Substitutions in an antibody Fv against an Oscillospiraceae C-GCAxxG-C-C family protein

The target, a C-GCAxxG-C-C family protein from Oscillospiraceae: MLEKRCVDYFGQDHNCSMSTFHGGCDEWGVSPCDQTMCVMRGYGGGFGCGNVCGALTGAIAALAAYYIRDPQQRSEAFSQAAAGVVADFKQAFGSEMCADIAPRYKSQGRRCDEVVALTARLMEKYKK

The starting Fv: VH: EVKLEESGGGLVQPGGSMKLSCVASGFTLSDYEMNWVRQSPEKGLEWVAEIENKMDGGGTHYAESVKGRFTISRDDSKSSVYLQMNNLRPEDTGIYYCTRIRGDSFDYWGQGTLVTVSA VL: DIVLTQSPASLAVSLGQRATISCRASESLEFVERNYLNWFQQKPGQPPKLLIYSASNLYSGVPARFSGSGSGTDFSLNIHPMEEDDIAMYFCQQMRKLPLTFGGGTKLEIK

Co-folded model of the target and the binder:
């Protein structure tokens, strides 16, 4: 279950971006290298300043890794999937920004586990 | 090798103040959430305070019993975490551990420093 | 606050036998089939040491005779076979909600 894979990674040494990315990659049979995981760590906490939610950026990266198999390749399928996930994310949370979302979830729980879980469900809709 | 070393404990009178220090080595402190947990015979293990890693905004949270009296802080350039304790009460007596959280677990603990609040 | 109730408070087990320690949470620790419960061992004069995370996952370097099980509100730590090195206090701890809370502990001895 993609949702469980992502939440399990979040409970390990993964931030929200690494969690949705790695969970998506595992579910969809993509093997990210260590360098890619280092890149994804940089997107956590809205770049460390409350910007775009790491769970969302990780989801987009996982979809890219699924649809785009060659760095020179453009993919309309990816572009459509990404647009869909972003729209659904903004509808579900009212914003794409970590600074707007995180306080709601950290005030009740310890971290943004619920955001990671919902994002996993959203990104799953757009994998073919 | 990950190592956490607490210091600054001792005997203090009720109403007094004390500052605990925790020096970290073997890892990059700024990447981790850090916590203080205390232990006493009467209350067992009791979470005291947390401070988020820098990338998560460095926010702080406190147990209700210490809120307004204790302040957790960090100086990542010195690889150190601090606990400023004010208006100390006998109930604050215990061994204070500096701990690291990795994901959803306390994976490393220091040896602890004893704080005794007694007249 | 989530209250963790351990039982028994003290347990004596013969060498080679099974020790079972229970932890009950006042509300569910489960989210998306992940259970936010950890187990710690503490020997006299030492800090707690992580044994099990997420209810059933063995922490690196911990002997395979330790295992964890359970979900929701009911959890168990099992030690089999019991060895002298396992004489210690054992604590459960929840990582689901602030404030983070610990069980009262179980003292494990050789019978």
């Amino acid at each position: 279950m993609l949702e469980k894979r992502c939440v399990d990674y979040f409970g390990q040494d993964h931030n929200c971006s690494m969690s949705t990315f790695h969970g998506g990659c595992d579910e969809w049979g993509v093997s990210p290298c260590d360098q890619t995981m280092c890149v994804m760590r940089g997107y956590g906490g809205g770049f460390g300043c409350g910007n775009v939610c790491g769970a969302l950026t990780g989801a987009i990266a996982a979809l890219a890794a699924y649809y785009i198999r060659d760095p020179q390749q453009r993919s309309e399928a990816f572009s459509q999937a990404a647009a869909g996930v972003v729209a659904d994310f903004k509808q579900a949370f009212g914003s794409e920004m970590c600074a707007d979302i995180a306080p709601r979830y950290k005030s009740q729980g310890r971290r943004c586990d619920e955001v990671v879980a919902l994002t996993a469900r959203l990104m799953e809709k757009y994998k073919k | 090798e990950v190592k956490l070393e607490e210091s600054g404990g001792g005997l203090v009178q009720p109403g007094g103040s004390m500052k605990l220090s925790c020096v970290a080595s073997g890892f990059t402190l700024s990447d981790y959430e850090m916590n203080w947990v205390r232990q006493s015979p009467e209350k067992g293990l009791e979470w005291v305070a947390e401070i988020e890693n820098k990338m998560d905004g460095g926010g702080t949270h406190y147990a209700e019993s210490v809120k307004g009296r204790f302040t957790i802080s960090r100086d990542d350039s010195k690889s150190s975490v601090y606990l400023q304790m004010n208006n100390l009460r006998p109930e604050d007596t215990g061994i204070y551990y500096c701990t690291r959280i990795r994901g959803d677990s306390f994976d490393y603990w220091g040896q602890g420093t004893l704080v005794t609040v007694s007249a | 606050d989530i209250v963790l109730t351990q039982s028994p408070a003290s347990l004596a087990v013969s060498l080679g036998q099974r020790a079972t320690i229970s932890c009950r949470a006042s509300e569910s620790l489960e989210f998306v089939e992940r259970n936010y419960l950890n187990w710690f061992q503490q020997k006299p004069g030492q800090p707690p040491k992580l044994l099990i995370y997420s209810a059933s996952n063995l922490y690196s370097g911990v002997p395979a005779r330790f295992s964890g099980s359970g979900s929701g509100t009911d959890f168990s730590l099992n030690i089999h076979p019991m060895e002298e090195d396992d004489i210690a206090m054992y604590f459960c701890q929840q990582m689901r909600k602030l404030p983070l809370t610990f069980g009262g502990g179980t003292k494990l001895e050789i019978k």

Numbering is sequential along each chain; antibody residues are marked VH or VL, and unmarked residues are the target's. The site combines an N-terminal helix bearing E3, K4, V7, D8 and G11 with the stretch from K106 to A117, whose loop presents R110 and R111. Broadly, VL CDR1 covers the helices, while VH and VL CDR3 gather around R110. All structures and outcomes here are computed, and none has been tested experimentally.

The first mutant combines E to Q at VH position 50 with K to L at VL position 97. The glutamate only grazes R110, and the lysine lies at the edge of Q108 and G109. The pair scores level with the starting design, which remains the template. Both new residues stay just as peripheral, which may be why losing the charges matters little.

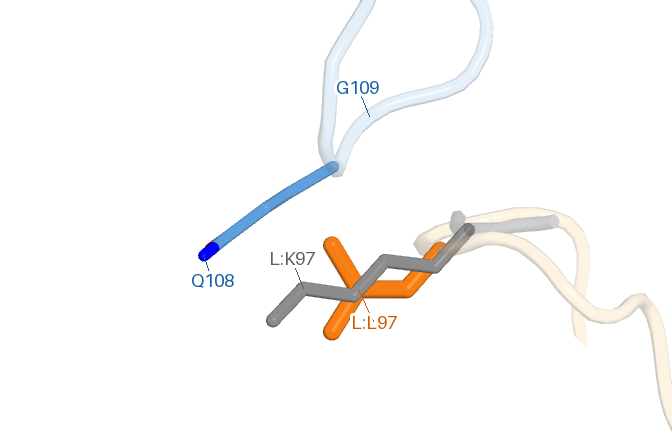
K to L at VL position 97 beside Q108 and G109, with the old side chain gray, the new one orange and target residues blue. Throughout, dashed lines are the polar contacts of just the one model drawn; the text goes by what most predictions agree on, which may be fewer bonds.

Next is D to S at VH position 104, in CDR3. The aspartate forms salt bridges with R110 and R111 and rests on G11 with a backbone hydrogen bond, though it sits near the like charge of D113. The substitution is expected to reduce affinity and is dropped. Serine still hydrogen bonds to G11 but loses both bridges, which apparently outweigh any repulsion from D113.

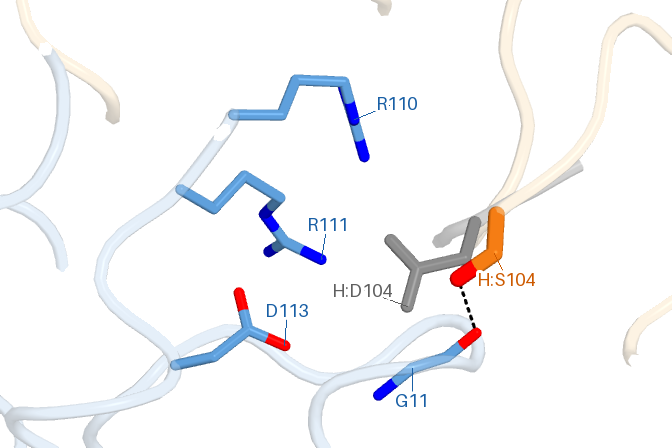
D to S at VH position 104, with G11, R110, R111 and D113.

In VL CDR3, L to R at position 98 replaces a leucine lying against R110. This mutant outperforms the template in silico and takes its place. Arginine keeps that packing and adds hydrogen bonds to the backbone of K106, G109 and R110. A cation looks odd beside this basic loop, but backbone carbonyls can accept its hydrogen bonds, and that probably explains the gain.

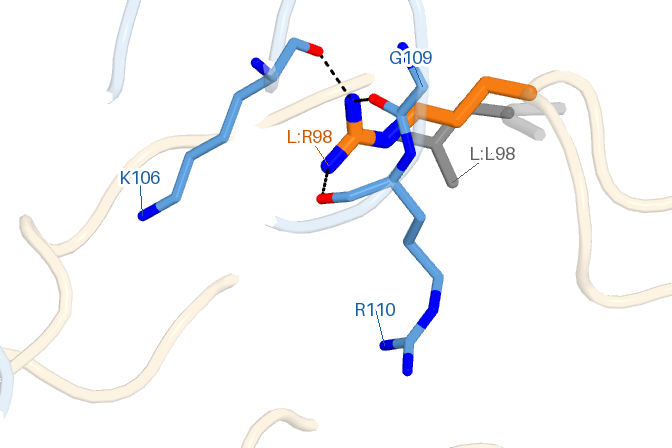
L to R at VL position 98, with K106, G109 and R110.

L to I at VL position 29 alters a CDR1 residue with no lasting target contact. Predicted binding is essentially unchanged, so leucine stays. Isoleucine makes no contact either. Elsewhere, VL R34 trades its bonds to D8 and G11 for a salt bridge with D113, and VH I101 meets R110, shifts that may cancel out.

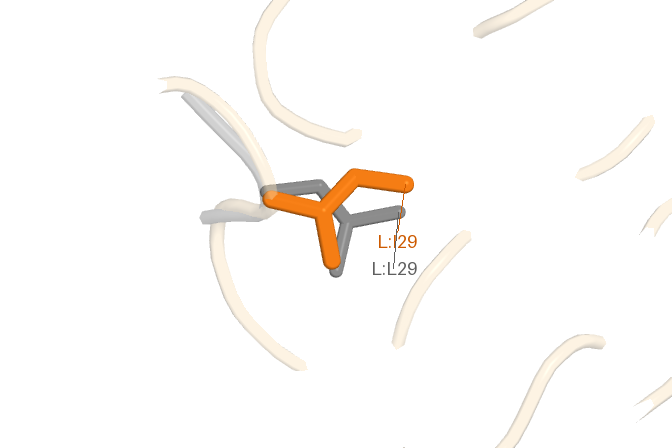
L to I at VL position 29, with no target residue near enough to draw.

The next mutant pairs N to E at VH position 53 with Y to H at VL position 59, each in its chain's CDR2. Neither original residue engages the target. The result is expected to be a stronger binder, and both substitutions enter the template. The new residues also lack steady contacts, so the interface does not explain the gain, and neither can be credited alone.

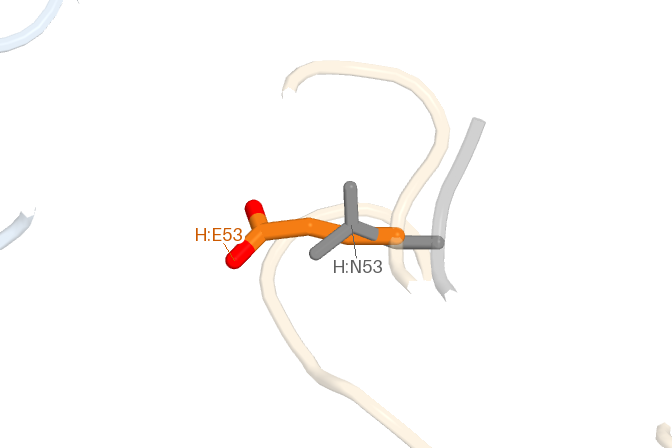
N to E at VH position 53, with no target residue in range.

I to V at VH position 101 trims a CDR3 side chain that just brushes R110. The mutant scores about the same and is not kept. Valine brushes R110 too, so the missing methyl group seems unimportant.

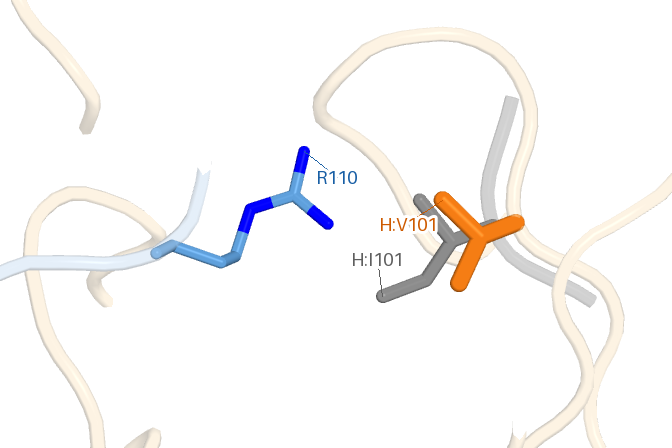
I to V at VH position 101, near R110.

I to S at VH position 101 makes that same marginal neighbour of R110 small and polar. This scores above the template and is carried forward. Serine has no steady target contact, but the hydrogen bond from VL R98 to G109 now runs backbone to backbone. Perhaps serine lets the adjacent loops settle in a way that the branched, hydrophobic isoleucine and valine do not.

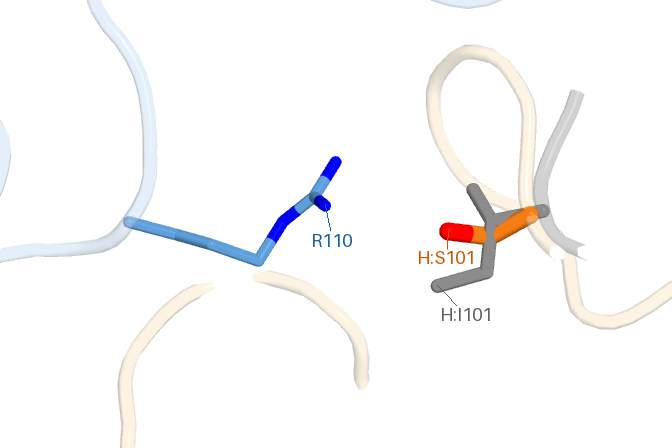
I to S at VH position 101, near R110.

Back in VL CDR1, V to L at position 32 lengthens a side chain resting on E3 and K4. It underperforms in silico, and valine stays. Leucine touches E3 and V7 but leaves K4, while VL R34 loses its packing against V7 and D8. The extra bulk may displace that neighbour.

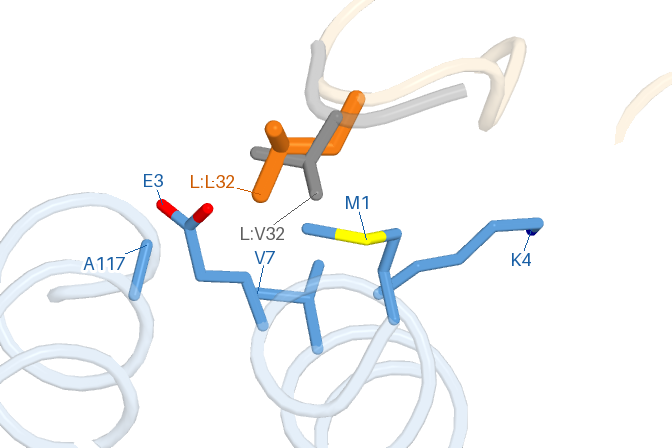
V to L at VL position 32, with E3, K4 and V7.

F to L at VL position 31 removes a ring spanning V7, D113, E114 and A117. Little change in affinity is expected, and the template keeps phenylalanine. Leucine reaches only D113 and E114, suggesting that covering those two is enough.

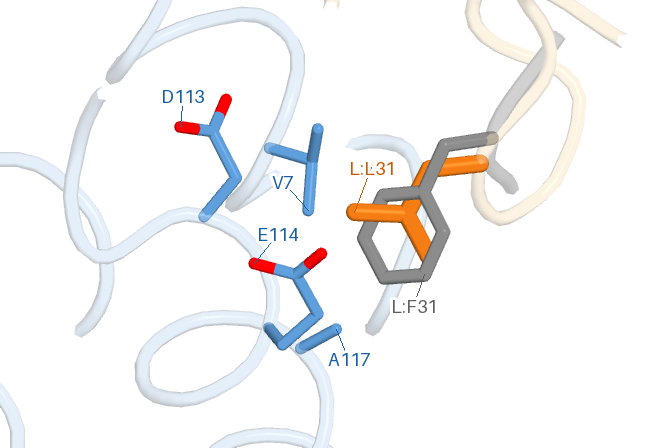
F to L at VL position 31, with V7, D113, E114 and A117.

R to W at VL position 98 exchanges the arginine that lies against R110 and bonds to the backbone of K106, G109 and R110. The mutant is expected to be a weaker binder and is set aside. Tryptophan, like the original leucine, offers only packing against R110. New salt bridges from VH E33 and VH E50 do not compensate, again pointing to the value of arginine's hydrogen bonds.

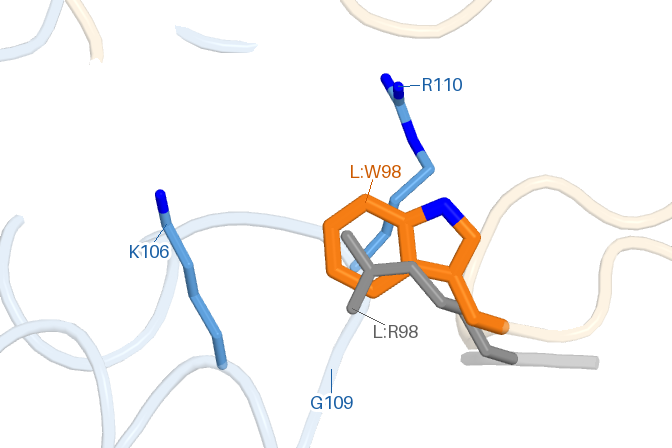
R to W at VL position 98, with K106, G109 and R110.

R to S at VL position 34 shortens a residue that lies along V7, D8 and G11, pairing with the D8 charge and bonding to the G11 backbone. It scores below the template, so arginine remains. Serine manages just a hydrogen bond to D8, presumably lacking the reach and charge to hold this helix.

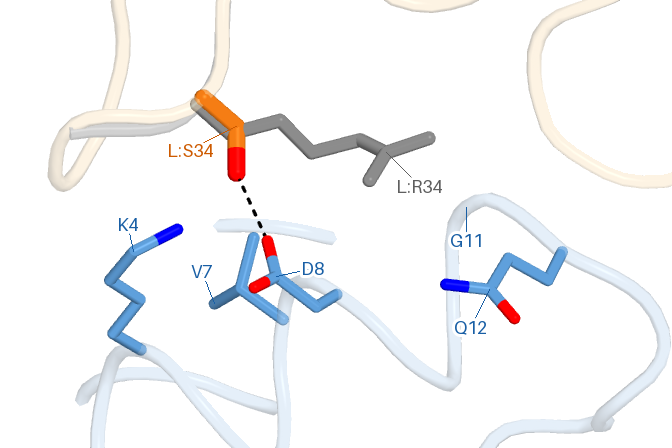
R to S at VL position 34, with V7, D8 and G11.

V to G at VL position 32 deletes the side chain covering E3 and K4. This is expected to reduce affinity sharply and is discarded. Glycine makes no steady contact, VL R34 loses its hydrogen bond to G11, and VH D104 loses its bridge to R111. Lost packing and a more flexible loop could together account for so large a drop.

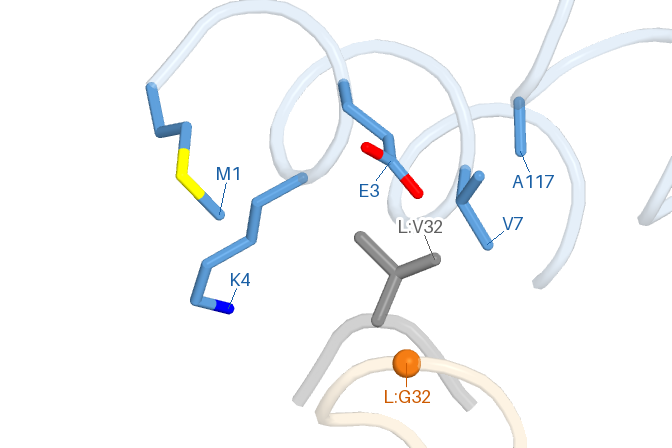
V to G at VL position 32, with E3, K4 and V7.

Another mutant joins G to S at VH position 103 with V to Y at VL position 32. The glycine's backbone hydrogen bonds to R110, and the valine sits on E3 and K4. Together they underperform in silico, and neither is retained. Serine contacts G11 and the D13 backbone instead of R110, while tyrosine spreads over M1, E3, V7 and A117. VH D104 also loses its hold on G11. The new contacts seem to cost more useful ones, though either substitution could be responsible.

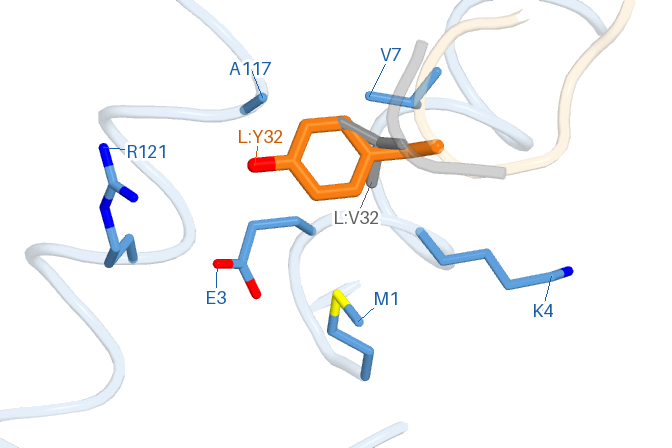
V to Y at VL position 32, with M1, E3, K4, V7 and A117.

E to N at VH position 52 changes a CDR2 residue that packs against K106 and forms a salt bridge with it. The mutant scores below the template, and glutamate stays. The shorter, neutral asparagine hardly reaches K106, so the lost charge pair is the likely cause.

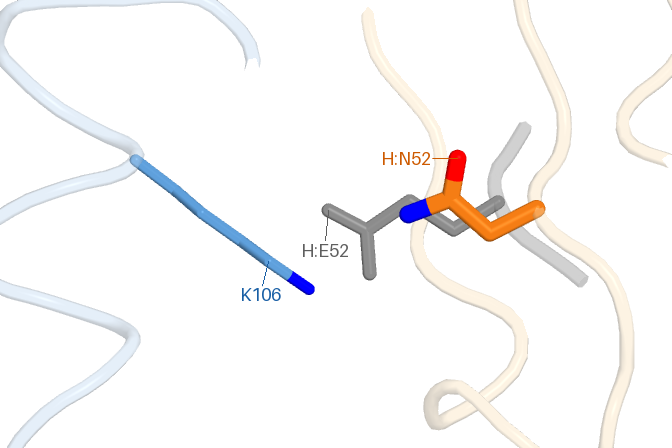
E to N at VH position 52, beside K106.

The best design carries VH E53, VH S101, VL H59 and VL R98. It scores far above the start, and its interface is predicted with confidence: VH: EVKLEESGGGLVQPGGSMKLSCVASGFTLSDYEMNWVRQSPEKGLEWVAEIEEKMDGGGTHYAESVKGRFTISRDDSKSSVYLQMNNLRPEDTGIYYCTRSRGDSFDYWGQGTLVTVSA VL: DIVLTQSPASLAVSLGQRATISCRASESLEFVERNYLNWFQQKPGQPPKLLIYSASNLHSGVPARFSGSGSGTDFSLNIHPMEEDDIAMYFCQQMRKRPLTFGGGTKLEIK

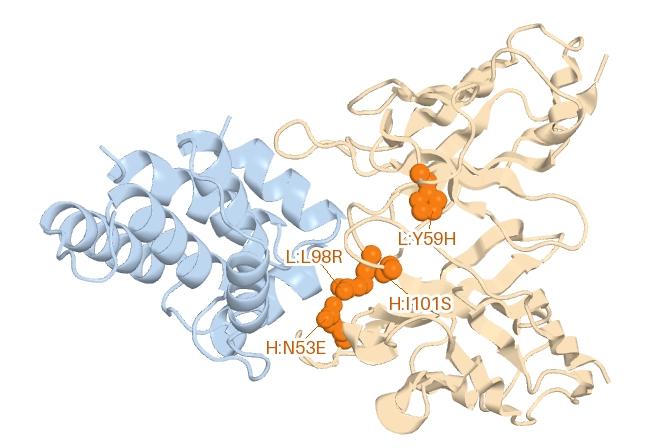
The final complex, with the target pale blue, the Fv pale orange and side chains that differ from the start as orange spheres.

The predictions favor acidic residues facing the target's basic stretch: VH E52 at K106, VH D104 at R110 and R111, and, though never varied, VH E33 at R110. They favor arginine at VL 98 to bond with that stretch's backbone, and at VL 34 to hold D8 and G11. VL 32 does best with a compact valine, VL 31 accepts phenylalanine or leucine, and VH 101 prefers a small, polar serine. The changes to avoid are neutralizing VH 52 or VH 104, shortening VL 34 to serine, putting a hydrophobic residue at VL 98, and enlarging or, above all, removing the side chain at VL 32.